# Point mutations in a nanobody against D-arabinose 5-phosphate isomerase

The starting design is a 112-residue nanobody (VHH) that sits against a largely helical patch of D-arabinose 5-phosphate isomerase from Enterobacteriaceae. All structures and binding outcomes described here come from computation, and none has been measured.

Target sequence: MKKILPAPHPAGALGARLLNKVHHLMRRDDAIPQVALTASVMDAMLELSRTGLGLVAVCDAQQQVQGVFTDGDLRRWLVGGGALTTPVNEAMTTGGTTLQAQSRAIDAKEILMKRKITAAPVVDENGKLTGAINLQDFYQAGII

Starting nanobody: EVQLVESGGGLVQAGGSLRLSCVASGITIEGDIMAWYRQPPGNERDWVATILDGITEYADSVKGRFTVSRDNAKNTLYLQMNSLEPEDTATYYCWDFRGNIWGQGTLVTVSS

This is the structural model for those sequences.
Amino acid sequence: MKKILPAPHPAGALGARLLNKVHHLMRRDDAIPQVALTASVMDAMLELSRTGLGLVAVCDAQQQVQGVFTDGDLRRWLVGGGALTTPVNEAMTTGGTTLQAQSRAIDAKEILMKRKITAAPVVDENGKLTGAINLQDFYQAGII
Amino acid sequence: EVQLVESGGGLVQAGGSLRLSCVASGITIEGDIMAWYRQPPGNERDWVATILDGITEYADSVKGRFTVSRDNAKNTLYLQMNSLEPEDTATYYCWDFRGNIWGQGTLVTVSS
Repeated sequence: MKKILPAPHPAGALGARLLNKVHHLMRRDDAIPQVALTASVMDAMLELSRTGLGLVAVCDAQQQVQGVFTDGDLRRWLVGGGALTTPVNEAMTTGGTTLQAQSRAIDAKEILMKRKITAAPVVDENGKLTGAINLQDFYQAGII
Repeated sequence: EVQLVESGGGLVQAGGSLRLSCVASGITIEGDIMAWYRQPPGNERDWVATILDGITEYADSVKGRFTVSRDNAKNTLYLQMNSLEPEDTATYYCWDFRGNIWGQGTLVTVSS
């Protein structure tokens, strides 16, 4: 197993400068796991599976994040006998942690670790969904 | 590599029965969420049934007529279709949540 060196190095900080913000690392566009508030649990299940990130952002018509729907939420819903046709807003976790696109990558990683969550939606300064990221994305970029 | 292969489709008269199979390879279906979907000719893909362990759910249009089940030892998902109607004519697809893999489909034609 390959050992990952700490970054940045004092003399070799180019990587840290190129990948030091959340928006440098985040999933974008079609890779963002999202559904509308009017979506069903079934729609969210398909989106969870498609994107494989472990969560889906649930957004209103203004792209404001109202909640998240996770792999765990899905399994609990099914085990509890919930219908797949139910609107996702009845099964989601309301609110949830979001990250700011312009925040430093290392600070965002610390938020995920402190809150013991593996992934989060990324929003801009107006609260609009603009990305998503998970802990694996930080590891793959060398941000430990 | 994950593959899902459906079989068992064919031509059947209304009121008849068919059993579809979906053999999975490259993935273990135990503990996975799996589903059957169908695409009627010229229409969008419609949900039919979902299974997670012993928990099943069905579209209203097939409740009481269709039964989804699995055989973990054979790594195979089944759809038992009874009291078939012409409206059940479609290509039937198997899907798995873990890999987001769709099968190639098996055609069911129900004649009146």

Numbering runs sequentially along each chain and follows no antibody scheme. In CDR3, Trp95 lies against the target's Met45, Leu46 and Ser49, while Phe97 and Asn100 also meet the target around Ser49. CDR1 and CDR2 use Ile33, Leu52 and Ile55 to cover the target helix bearing Leu74, Arg75, Leu78 and Val79. Framework Trp47 spans the target's Met42 and Leu84, and the nanobody's Thr50 and Glu57 also rest on that leucine.

Each mutant is built on the template, meaning the best design so far, and compared with it.

## R98D

With R98D, predicted binding drops sharply. In CDR3, Arg98 sits near the like-charged Arg75 of the target, and aspartate turns that pairing into a salt bridge. Meanwhile the nanobody's Asn100 loses its packing against target Arg50. These changes do not readily account for so large a loss, but they show that an added ion pair is no guarantee of a better design. Arg98 stays.

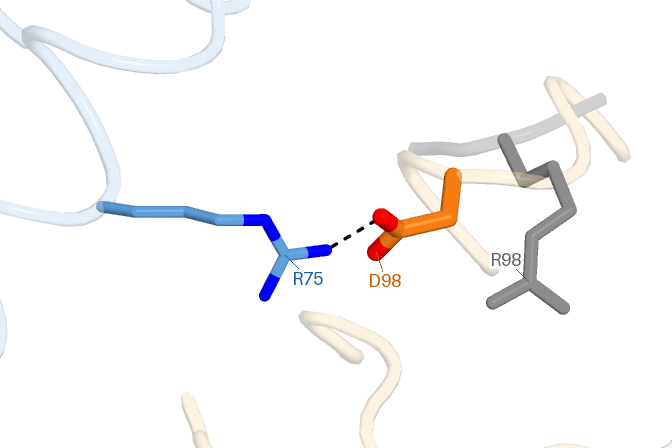
R98D beside target Arg75, with the old side chain in gray, the new one in orange and target residues in blue. Here and below, any dashes link polar atoms that lie close in one sampled model; the description keeps to bonds found in a majority of the models.

## F97W

In predicted binding, the F97W variant is severely impaired. Phe97 of CDR3 nestles among the target's Met45, Leu48, Ser49, Asp71 and Leu74, and its backbone hydrogen-bonds to Ser49. The tryptophan mutant cannot be placed reliably on the target. Its indole may be too large for a site that suits a phenyl ring, and the template is unchanged.

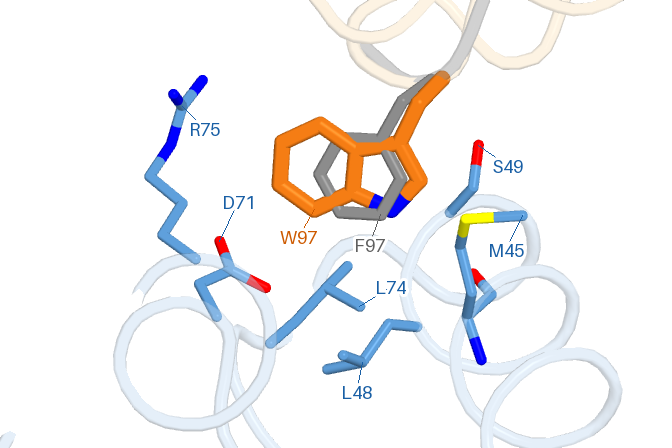
F97W laid onto the template's pose, with target Met45, Leu48, Ser49, Asp71, Leu74 and Arg75.

## D96N

The D96N variant is predicted to bind the target better. This CDR3 position only grazes target Ser49, whether it holds aspartate or asparagine, so direct contacts do not explain the gain. The mutation removes a negative charge at nearly constant size, which may suit the loop or its surroundings. D96N becomes the template.

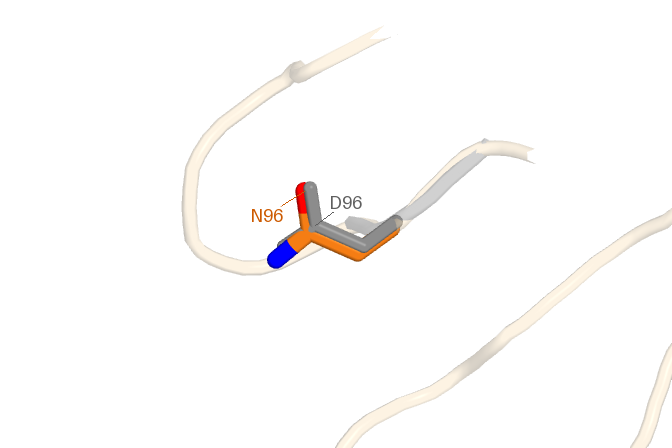
Close-up of D96N, with no target residue near enough to be drawn.

## N100D

N100D marks a large predicted regression from the template. Asn100 in CDR3 lies against target Ser49 and hydrogen-bonds to it, whereas the aspartate mutant has no dependable pose. Since the two side chains are nearly the same shape, the position appears sensitive to chemistry, perhaps needing the neutral amide. Asn100 is kept.

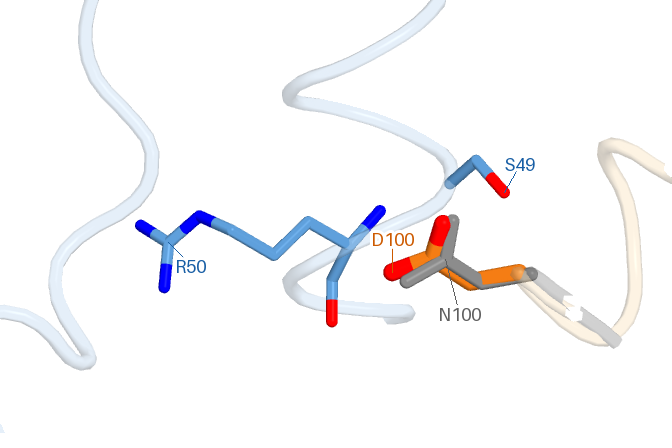
N100D superposed on the template's pose, next to target Ser49 and Arg50.

## G31E

With G31E, modelled binding deteriorates relative to the template. This CDR1 residue hydrogen-bonds to target Arg75 through its backbone both before and after the mutation, and the new carboxylate adds no salt bridge. Elsewhere, the hydrogen bond from the nanobody's Asn100 to target Ser49 disappears. The added negative charge may be unfavorable, though the contacts leave the cause open. The mutation is dropped.

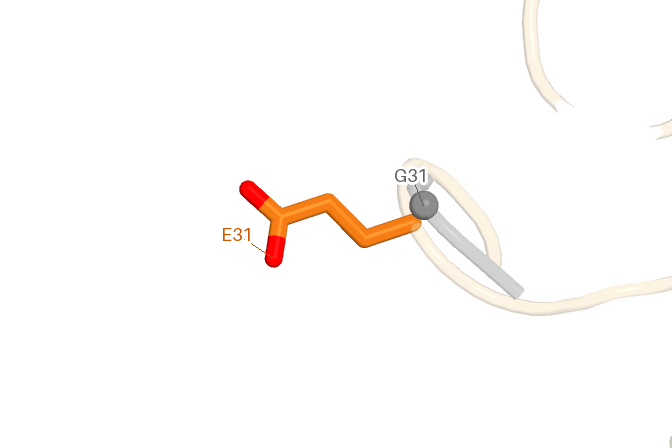
Close-up of G31E, where no target residue is within drawing range.

## I33L

Placed in the template, I33L shifts predicted binding far in the unfavorable direction. Ile33 of CDR1 rests on the target's Leu74 and Leu78, but with leucine no convincing complex emerges. The two residues match in size and are both hydrophobic, so the fit probably depends on where the side chain branches. Ile33 remains.

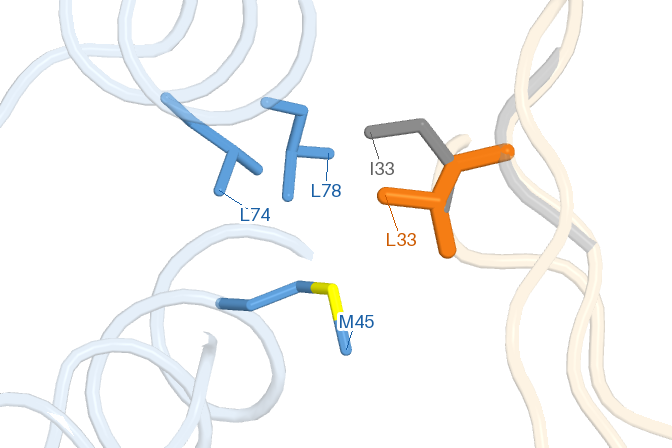
I33L laid onto the template's pose, facing target Met45, Leu74 and Leu78.

## F97E

Expected binding falls steeply with F97E. The nanobody gives up the ring that contacts target Met45, Leu48 and Leu74, and its placement becomes uncertain. A carboxylate here would face mostly nonpolar side chains along with the target's acidic Asp71, a plausible mismatch on both counts. Phe97 is retained.

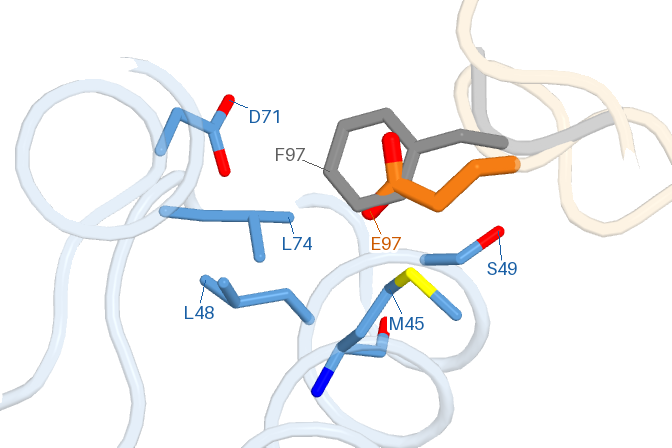
F97E overlaid on the template's pose, among target Met45, Leu48, Ser49, Asp71 and Leu74.

## F97W on the D96N template

F97W again leaves predicted binding badly impaired. Phe97 makes the same contacts in this template, from target Met45 across to Leu74, and tryptophan once more yields no trustworthy pose. Neutralizing the neighboring nanobody residue apparently does nothing to accommodate the larger ring, and the mutant is set aside.

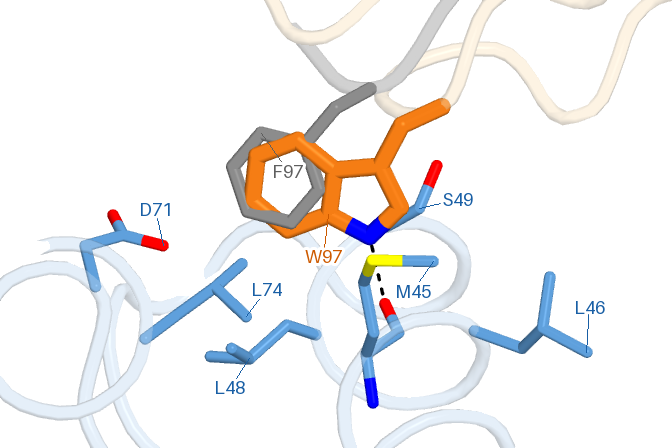
F97W with target Met45, Leu46, Leu48, Ser49, Asp71 and Leu74.

## L52N

The L52N variant is expected to bind the target much worse. Leu52 in CDR2 leans on the target's Arg75 and Leu78, while the asparagine mutant finds no well-defined position. A polar amide is probably a poor substitute for a hydrocarbon surface against leucine and the aliphatic stem of arginine. The template keeps Leu52.

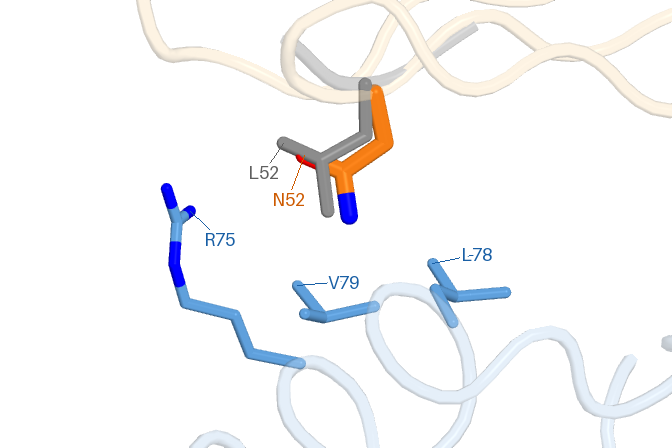
L52N laid onto the template's pose, near target Arg75, Leu78 and Val79.

## N100E

N100E is a major step back from the template in computed binding. Where Asn100 touches and hydrogen-bonds to target Ser49, glutamate gives no reliable arrangement to inspect. The basic Arg50 is next along the target chain, yet neither the short acid nor the longer one appears to profit from it. The mutation is not carried forward.

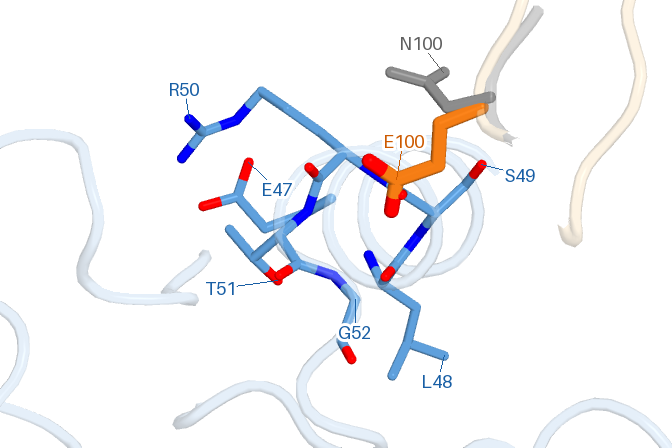
N100E superposed on the template's pose, beside the target stretch from Glu47 to Gly52.

## I33T

Predicted binding deteriorates greatly with I33T. Threonine preserves the beta branch of Ile33 but is smaller and more polar, so it would offer less nonpolar surface to target Leu74 and Leu78. The mutant cannot be positioned with confidence. Together with I33L, this suggests that the site needs both the shape and the hydrophobic bulk of isoleucine, which stays.

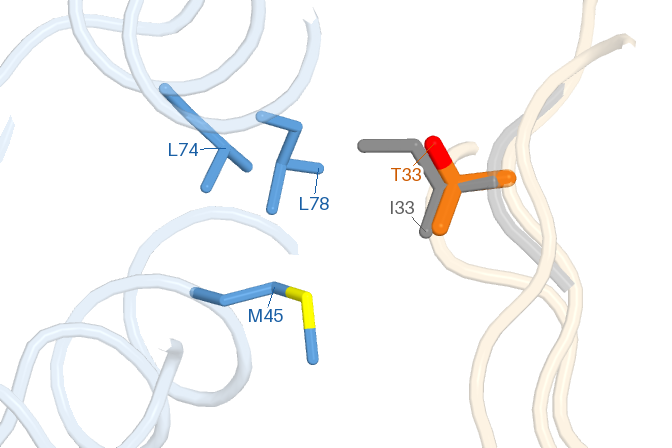
I33T overlaid on the template's pose, with target Met45, Leu74 and Leu78.

## E57D

E57D leaves modelled binding about where it was. Glu57 of CDR2 packs against the target's Ala83 and Leu84 and hydrogen-bonds to the Leu84 backbone. The shorter aspartate merely brushes target Gly82, Ala83 and Leu84. The lost contacts seem to be worth little when an acid makes them, possibly because a carboxylate is costly to shield from water. The template does not change.

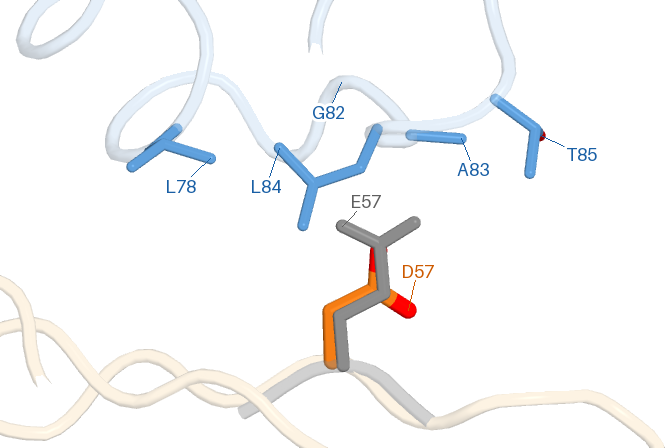
E57D alongside target Leu78, Gly82, Ala83, Leu84 and Thr85.

## N100V

Predicted binding drops heavily with N100V. Valine cannot make the side-chain hydrogen bonds open to Asn100 beside target Ser49, and the modelled complex becomes unreliable. Because valine is uncharged, negative charge alone cannot explain the losses at this position. Asparagine's combination of shape and neutral polarity is the likelier requirement, and it is kept.

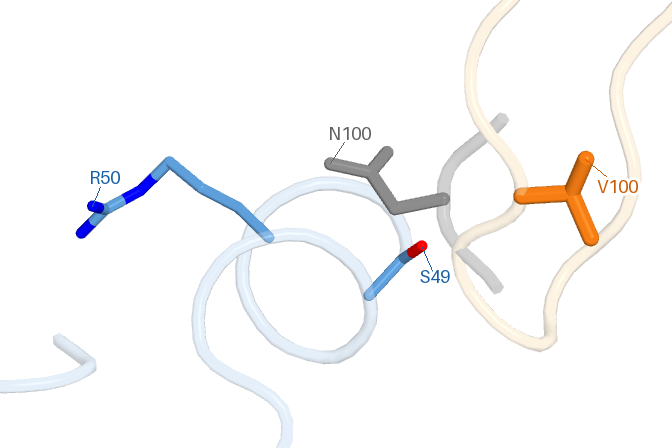
N100V next to target Ser49 and Arg50.

## L52I

In modelled binding, the L52I variant is strongly impaired. The packing of Leu52 on target Arg75 and Leu78 gives way to an uncertain pose, even though isoleucine is similarly hydrophobic. Read with L52N, this points to a need for leucine's particular outline as well as its nonpolar character. Leu52 stays.

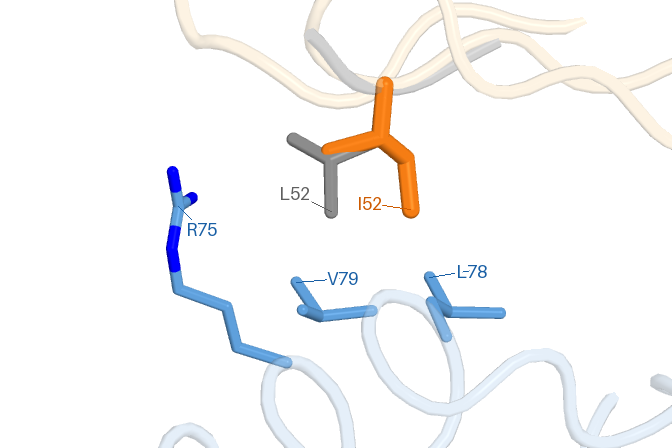
L52I laid onto the template's pose, facing target Arg75, Leu78 and Val79.

## N96S

The N96S variant is predicted to bind about as well as the template. Serine, like asparagine, makes only glancing contact with target Ser49, while the nanobody's framework Tyr37 gains packing against target Met42. The similar outcomes of two neutral residues fit the idea that D96N helps by removing charge. Asn96 remains in the template.

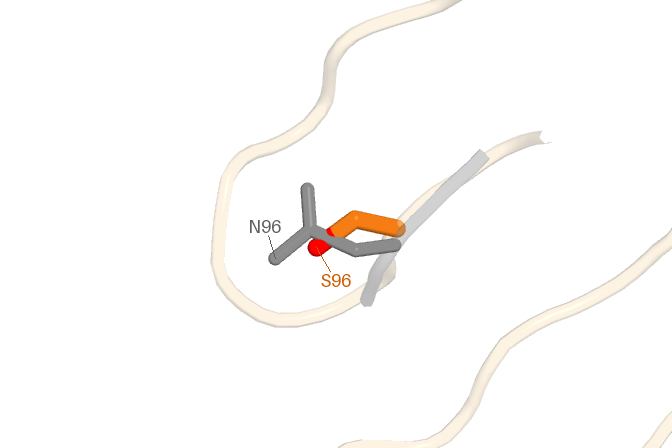
Close-up of N96S, with no target residue close enough to appear.

## E57Q

E57Q is a predicted improvement on the template. Glutamine preserves the packing of Glu57 on target Ala83 and Leu84 and the hydrogen bond to the Leu84 backbone, and it adds another to the backbone of target Gly82. An amide can both donate and accept hydrogen bonds, which probably suits this loop better than either acid does.

The nanobody's Asn100 loses its hydrogen bond to target Ser49 here too, so that bond alone is unlikely to explain the outcomes at positions 31 and 100. E57Q+D96N becomes the template.

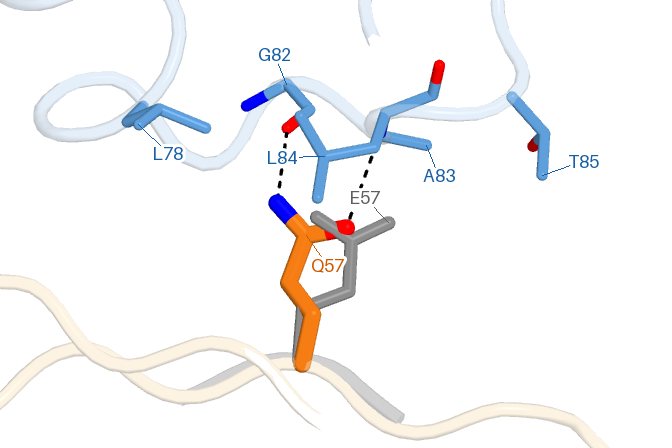
E57Q with target Leu78, Gly82, Ala83, Leu84 and Thr85.

## G31K

With G31K, expected binding holds roughly steady. Lysine keeps the backbone hydrogen bond that Gly31 makes to target Arg75 and contributes no new contact. The position evidently has room for a long side chain, so the penalty for G31E may reflect charge more than size, although the templates differ. Gly31 is retained.

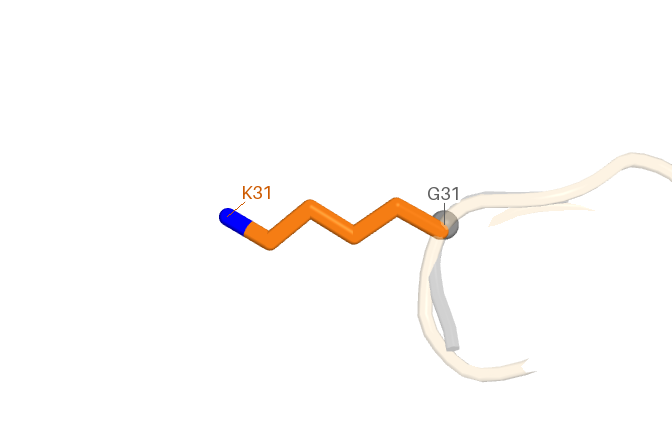
Close-up of G31K, with no target residue near enough to be shown.

## F97I

Introduced into the template, F97I shifts predicted binding sharply for the worse. Isoleucine keeps the packing and backbone hydrogen bond with target Ser49 but loses the contacts with target Met45, Leu48, Asp71 and Leu74. A new backbone hydrogen bond from the nanobody's Asn100 to target Ser49 does not compensate. The reach of the phenyl ring seems necessary to span the two target helices, and Phe97 stays.

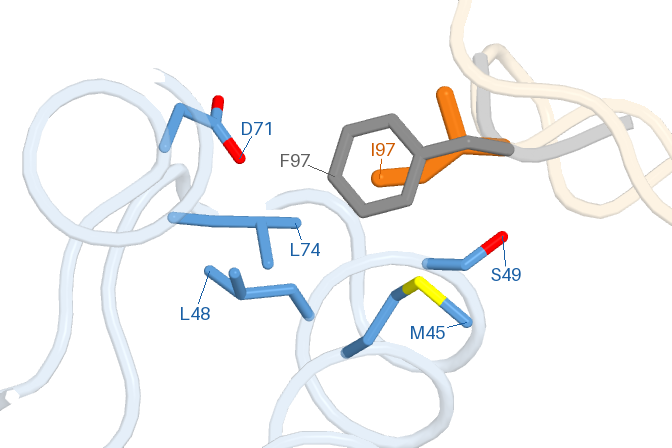
F97I among target Met45, Leu48, Ser49, Asp71 and Leu74.

## The final design and what the target favors

The best design overall is E57Q+D96N. It is predicted to bind far better than the starting nanobody, and its interface is modelled with confidence.

Final nanobody: EVQLVESGGGLVQAGGSLRLSCVASGITIEGDIMAWYRQPPGNERDWVATILDGITQYADSVKGRFTVSRDNAKNTLYLQMNSLEPEDTATYYCWNFRGNIWGQGTLVTVSS

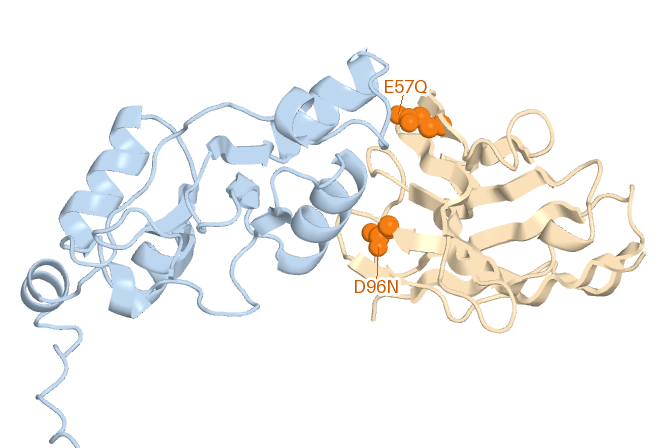
The whole final complex, with the target in pale blue, the nanobody in pale orange and the side chains changed by E57Q+D96N as orange spheres.

The predictions favor a closely fitted hydrophobic core: nanobody Phe97 between target Met45, Leu48 and Leu74, Ile33 on target Leu74 and Leu78, and Leu52 on target Arg75 and Leu78. Every replacement tried at these positions is predicted to be very costly, including the leucine and isoleucine swaps. The nanobody's Trp47, Thr50, Ile55 and Trp95 also pack against the target, but their tolerance is untested.

Around that core, the predictions favor neutral polar side chains on the nanobody: glutamine at 57 to engage the target's loop backbone, asparagine at 100 beside target Ser49, and asparagine or serine at 96. Position 31 contacts the target through its backbone and accepts glycine or lysine. They argue against reshaping the core and against acids at nanobody positions 31, 96, 97, 98 and 100, even where one forms a salt bridge with target Arg75.